# Designing a minibinder against an Asticcacaulis PIN domain

The target was a PIN domain-containing protein from Asticcacaulis.

Target sequence: MTAVLDSSAVLALLWREKGCDIVETYLRDAMISTINLAEVYTKCTERSVDPGVVASVLAKQSVTIVDFSAPQALLAGKLRQQTKALGLSLGDRACLAVAMMERATVVTADKPWANVGLNLKIVVIR

Starting binder: MESYKEWALRQLREALERARPERRAEIERAMREIRRRPDDSVVFAMMAIVIVAEIRRLEEEDRRR

Predicted structure:
Amino acid sequence: MTAVLDSSAVLALLWREKGCDIVETYLRDAMISTINLAEVYTKCTERSVDPGVVASVLAKQSVTIVDFSAPQALLAGKLRQQTKALGLSLGDRACLAVAMMERATVVTADKPWANVGLNLKIVVIR
Amino acid sequence: MESYKEWALRQLREALERARPERRAEIERAMREIRRRPDDSVVFAMMAIVIVAEIRRLEEEDRRR
């Protein structure tokens, strides 16, 4: 099963938040957008965690890093109307764009994603 | 190749050598937490990284005093 992780899912692993064990079960076939990685590394920097060490852990798990492409940018833009009421950021829409294009399951810690109303399987870990 | 457990304990031992007496108990508690848990998961690796980062931050705060 192919999964796309949003930033909150990876941060749940990092901070050992509720549901982090669920995220770990998806890592074997996981993808993450470079936009979501930038968000994760920003949060690491804010808490003085070396982002490079986090990157090495993800690399050892063979998580696929997906560069943010022009087609993904267009789709993320089109998703604005469907996601605006839930307050989903550009980074959230980048994650959804990858999931739609790859026909992948989304793994997130953010409860509002359950209500996004897209034709996607969404796992909310808590 | 150094495991995340070995890496974290080395970092914490180095911090302990530099620590003020009142800080030592906190570092030793962090080392016990690392020792107790098996180094067999991504969750462990992330925990070790965060613990080391927190001790390093406290170390910096102590130096600024």

All structures and changes in binding described here were predicted by computation, and none was measured.

## Helix 1, helix 3 and the target's hydrophobic patch

The first mutant, Tyr4→Glu, was predicted to impair binding relative to the baseline (the best design so far, here the starting binder). Tyr4, in the binder's first helix, had rested against target Val57. Glutamate is probably a poor neighbor for that nonpolar side chain, but the mutant could not be placed reliably on the target, so its contacts were unknown.

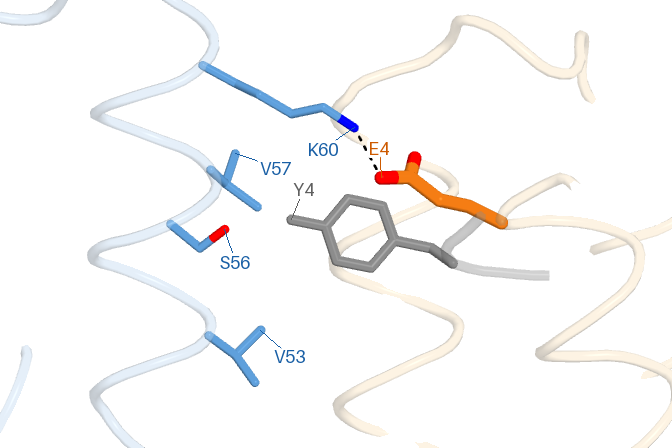
Tyr4→Glu near target Val53, Ser56, Val57 and Lys60, with the old side chain in gray, the new one in orange and target residues in blue. The close-ups each come from a single predicted structure, whose polar contacts are dashed; the text counts only contacts that most of the models share.

With Met46→Gly + Ile49→Val + Ala53→Arg, all in helix 3, the modelled interface deteriorated. Met46 had lain against target Leu13, Leu14 and Val57, binder Ile49 against target Val53, and binder Ala53 against target Val49. No dependable pose emerged. Stripping nonpolar surface, putting a flexible glycine in a helix and bringing a charge beside a valine could each have hurt.

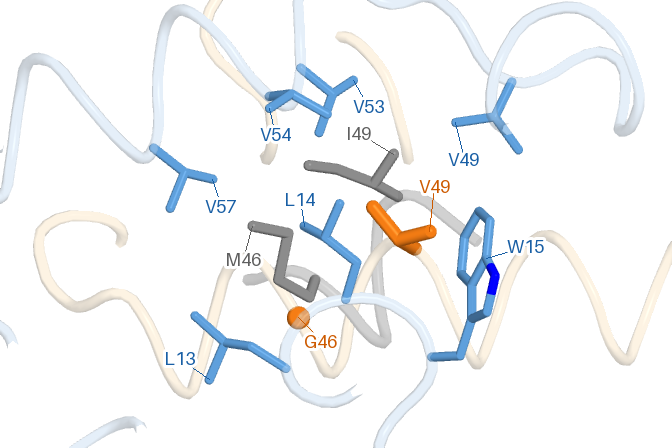
Met46→Gly and Ile49→Val, with target Leu13, Leu14, Val53 and Val57 among the residues drawn.

Arg37→Tyr + Val43→Ala was disfavored by the calculation, and its position on the target was uncertain. Binder Arg37, in a loop, had sat near the like-charged target Arg16, while Val43 in helix 3 had touched target Arg16 and Cys20. Removing a repulsion would normally help, so lost packing at 43 or a poorly fitting tyrosine may have outweighed it.

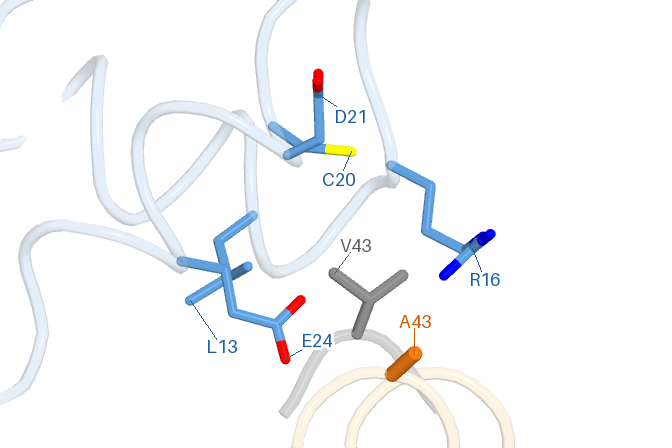
Val43→Ala near target Leu13, Arg16, Cys20 and Glu24.

Computed binding went down for Val42→Ala + Glu54→Arg. In helix 3, Val42 had contacted target Glu24, Leu27 and Gln61, with a backbone hydrogen bond to Glu24, and Glu54 had formed a salt bridge with target Arg47. The mutant's geometry was unresolved, but both a smaller side chain at 42 and an arginine facing another arginine were plausible costs.

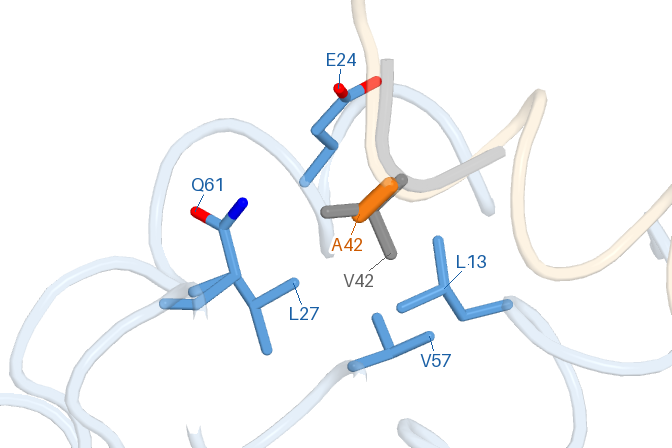
Val42→Ala near target Leu13, Glu24, Leu27, Val57 and Gln61.

Ala45→Tyr + Met47→Asp + Ile49→Phe was predicted to weaken binding, again without a trustworthy pose. Along helix 3, Ala45 had grazed target Val57, Met47 had leaned on target Arg16, and Ile49 had met target Val53. The two new rings may have crowded the interface. Aspartate might have paired with Arg16, but any such benefit was hidden in the combined result.

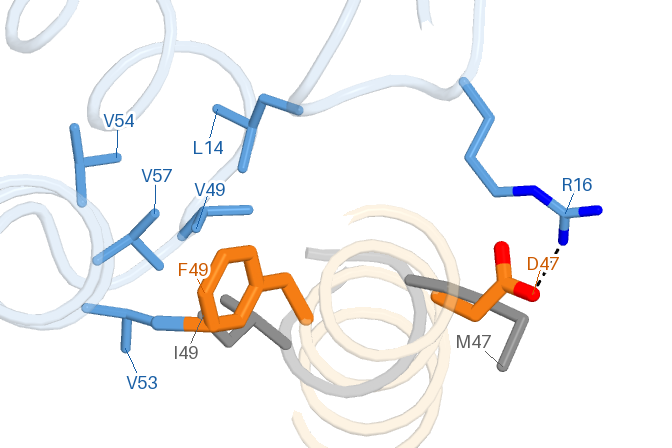
Ile49→Phe and Met47→Asp, with target Arg16, Val53 and Val57 among the residues drawn.

Met46→Phe improved the modelled interface and became the baseline. The ring kept methionine's contacts with target Leu13, Leu14 and Val57 and also reached Val54 and Leu58, although binder Val43 lost touch with target Cys20. As this was the only mutation, the credit belonged to phenylalanine, whose broad, rigid side chain probably filled the hydrophobic patch more completely.

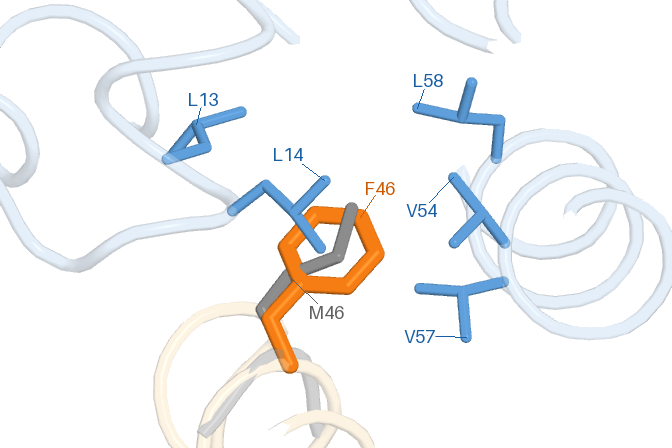
Met46→Phe among target Leu13, Leu14, Val54, Val57 and Leu58.

Val42→Ile left computed binding about the same and was not kept. Isoleucine retained target Leu27 and Gln61 and reached Val57, but gave up the packing and backbone hydrogen bond with Glu24. The gain and the loss may have cancelled.

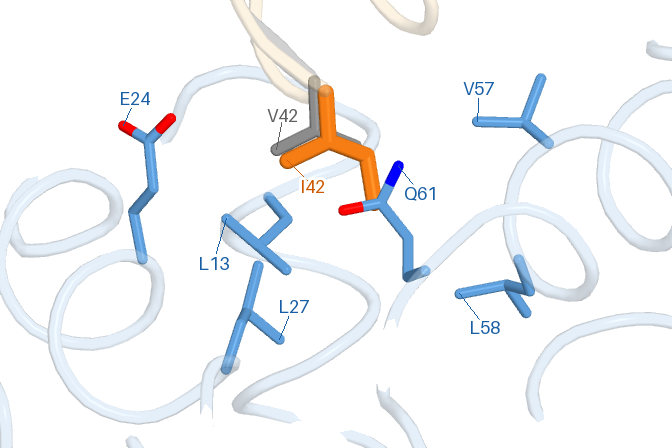
Val42→Ile near target Glu24, Leu27, Val57 and Gln61.

The calculation disfavored Tyr4→Met + Phe46→Leu, which could not be positioned with confidence. Binder Tyr4 had touched target Val57, and Phe46 had spanned the patch from target Leu13 to Leu58. Leucine is hydrophobic too, but probably covered less of that surface. The methionine at 4 could also have contributed.

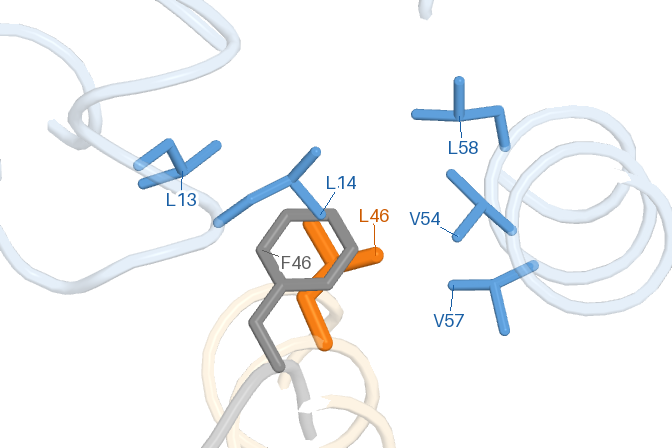
Phe46→Leu among target Leu13, Leu14, Val54, Val57 and Leu58.

Tyr4→Phe + Ala53→Val sent computed binding down sharply. Tyr4 had contacted target Val57, and binder Ala53 had contacted target Val49. Valine is bulkier and less suited to a helix than alanine, and Tyr4's hydroxyl may have mattered. With no reliable pose, however, the contacts could not explain so large a drop from such modest mutations.

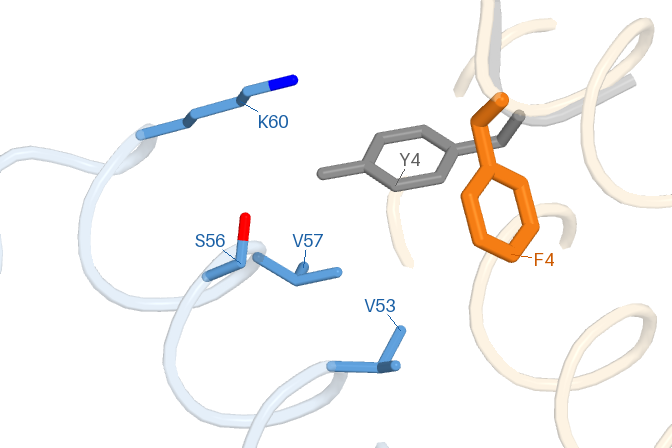
Tyr4→Phe, laid onto the earlier design's pose, near target Val53, Ser56, Val57 and Lys60.

## The start of helix 3 and the surface around target Arg16

Tyr4→Asn + Val43→Leu was predicted to improve binding, and both mutations were carried forward. Binder Leu43 traded valine's contact with target Arg16 for Leu13, Cys20 and Glu24, while Asn4 only brushed target Val57 and Lys60. Elsewhere, binder Trp7 gained a contact with target Val53, and binder Ile49 with target Val54. Leucine's longer reach may have helped, or the smaller residue at 4 may have let helix 1 settle closer. Neither mutation was tested alone.

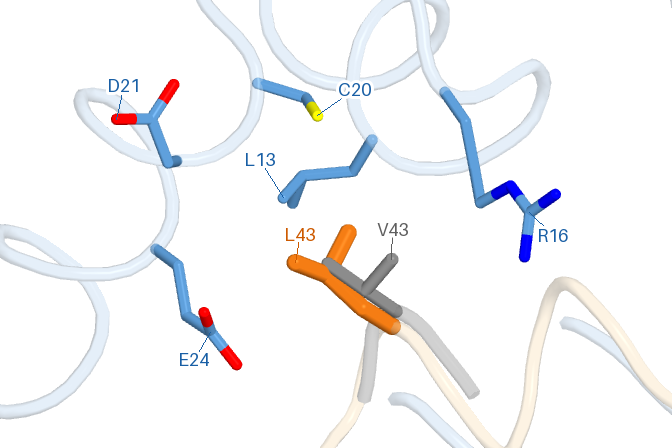
Val43→Leu near target Leu13, Arg16, Cys20 and Glu24.

Glu17→Ala + Val42→Ile was favored by the calculation and became the baseline. Binder position 17, in helix 1, had no lasting target contact with either residue. Ile42 kept target Leu27 and Gln61 and exchanged Glu24 for Leu13 and Val57, a more hydrophobic set of partners. Since Val42→Ile alone had been neutral earlier, the gain could have come from its new neighbor Leu43, from an indirect effect of Ala17, or from both.

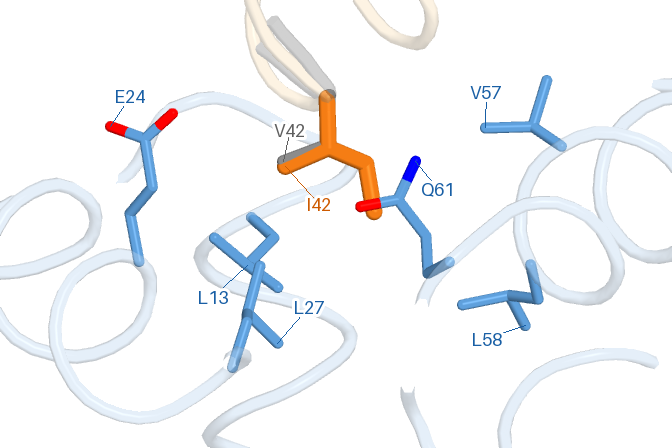
Val42→Ile with target Leu13, Glu24, Leu27, Val57 and Gln61.

Arg37→Ile + Met47→His made little difference to the modelled interface, so the baseline stood. Binder Ile37 removed the like-charge encounter with target Arg16 without finding a partner, and His47 rested on Arg16 where methionine had by now only skimmed it. Binder Ile42, however, lost target Val57, which may have offset any benefit.

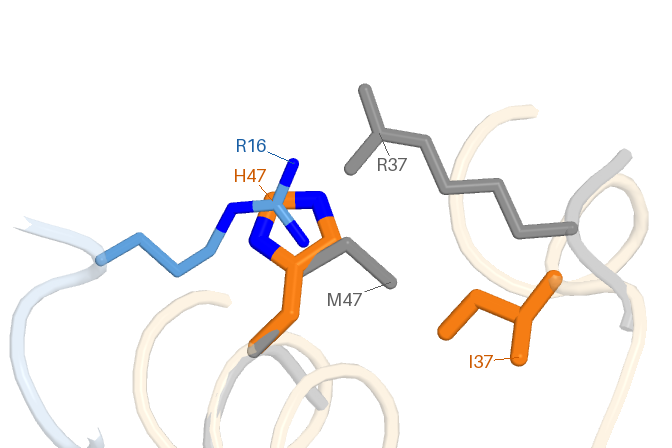
Met47→His and Arg37→Ile near target Arg16.

Computed binding went up with Glu22→Lys + Met47→His + Glu59→Asp, and all three were kept. This time binder His47 both packed against target Arg16 and hydrogen-bonded to it, as an uncharged histidine can by accepting a bond through a ring nitrogen. Binder positions 22 (helix 2) and 59 (helix 3) had no stable target contact before or after.

Other contacts shifted too. Binder Asn4 formed a hydrogen bond with target Gln61, binder Ser41 formed one with target Glu24, binder Trp7 reached target Val57, and binder Arg37 no longer lay close to target Arg16. Histidine was the most direct explanation, but the preceding mutant had carried it without a gain, so the distant mutations may have mattered.

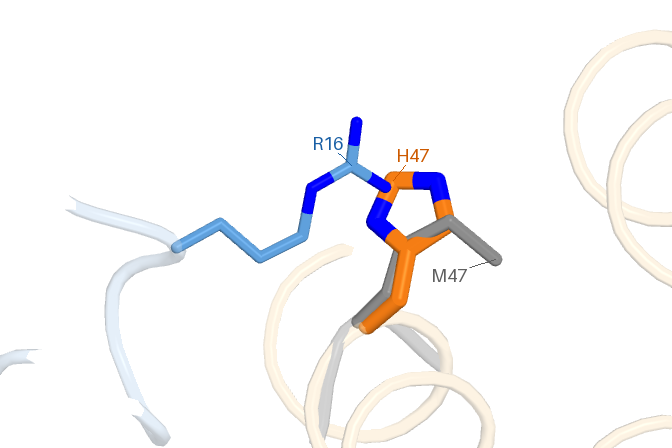
Met47→His beside target Arg16.

## The binder's N-terminal region and the edges of the interface

Met1→Pro had essentially no effect on predicted binding and was not adopted. Neither residue at the binder's N-terminal tip held a contact with the target, which fitted the neutral result.

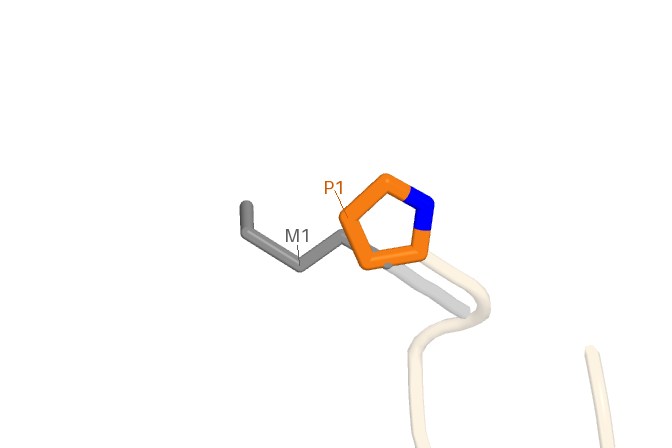
Met1→Pro, with no target residue close enough to be drawn.

The modelled interface improved with Gln11→Tyr + Asp39→Glu, giving a new baseline. Gln11 in helix 1 had made no persistent contact, whereas tyrosine reached target Val53. Binder Trp7 also gained target Lys60, and binder Glu2 formed a hydrogen bond with that lysine involving the backbone. Loop position 39 stayed out of steady contact. The ring at 11 probably extended helix 1's nonpolar face, though it was not tested separately.

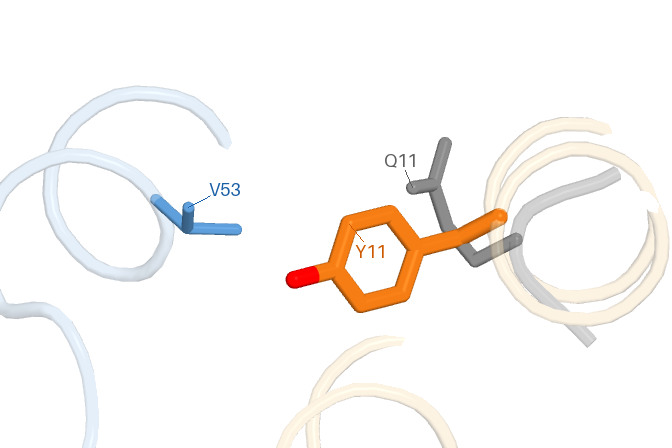
Gln11→Tyr beside target Val53.

For Arg57→Lys, computed binding was about unchanged, and arginine stayed. Binder Arg57, late in helix 3, had hydrogen-bonded to the backbone of target Arg47, while the shorter lysine found no regular partner. That peripheral bond apparently contributed little.

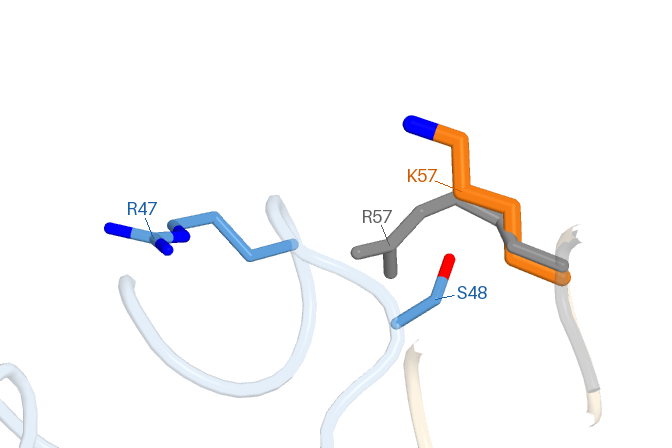
Arg57→Lys near target Arg47 and Ser48.

Ser41→Asp + Ile42→Val was predicted to impair binding and was dropped. Binder Ser41, in the loop before helix 3, had hydrogen-bonded to target Glu24, and aspartate instead put a negative charge against it. Ile42 had by then regained packing and a backbone hydrogen bond with Glu24, but valine lost both, along with target Val57, keeping only Leu27 and Gln61. Binder Phe46 also lost target Val54, and binder Arg37 returned to the vicinity of target Arg16. Repulsion and thinner packing probably both played a part.

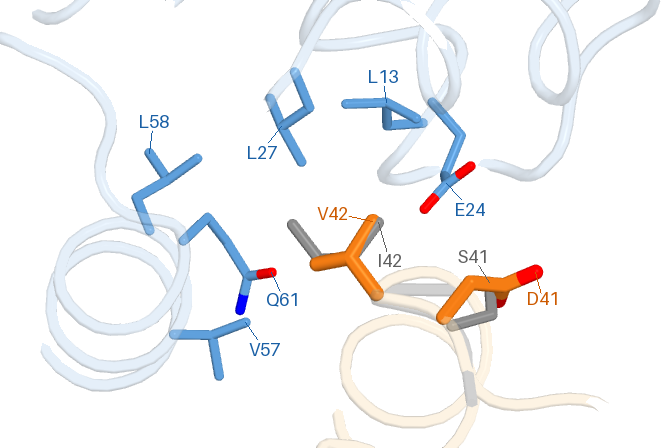
Ile42→Val and Ser41→Asp near target Glu24, Leu27, Val57 and Gln61.

## The whole interface

The best design was the baseline reached with Gln11→Tyr + Asp39→Glu. It also carried Tyr4→Asn + Glu17→Ala + Glu22→Lys + Val42→Ile + Val43→Leu + Met46→Phe + Met47→His + Glu59→Asp. Its interface was modelled with confidence, and its predicted binding was far better than that of the starting binder.

Final binder: MESNKEWALRYLREALARARPKRRAEIERAMREIRRRPEDSILFAFHAIVIVAEIRRLDEEDRRR

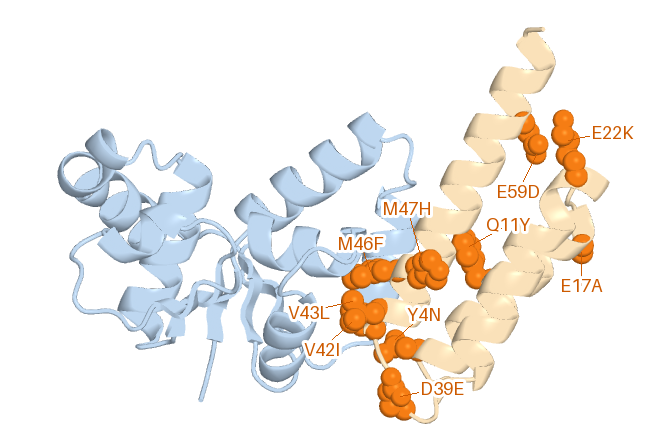
The final complex, with the target in pale blue, the binder in pale orange and side chains that differ from the start as orange spheres.

Above all, the predictions favored thorough coverage of the target's hydrophobic patch at Leu13, Leu14, Val54, Val57 and Leu58. Phenylalanine at binder position 46 was the best-supported choice, being the only mutation that improved computed binding on its own. Around it, the favored designs had sizeable aliphatic residues: binder Ile42 toward target Leu27 and Val57, Leu43 toward target Leu13 and Cys20, Ile49 toward target Val53 and Val54, and Val50 toward target Trp15. Helix 1 added the aromatic Trp7 and Tyr11 over target Val53.

At the polar rim, the calculation favored designs with uncharged hydrogen-bonding side chains: binder Asn4 for target Gln61, Ser41 for target Glu24, and His47 for target Arg16. Each of these assignments rested on combined mutations, so they were less certain.

The predictions argued against shrinking binder positions 42, 43 or 46, enlarging the alanines at 45 and 53, and putting glutamate at 4. They also disfavored mutants that introduced like charges, with aspartate at binder 41 facing target Glu24 or arginine at binder 54 near target Arg47. Apart from the glutamate at 4, these warnings came from mutants with several changes, so they are leads to test individually.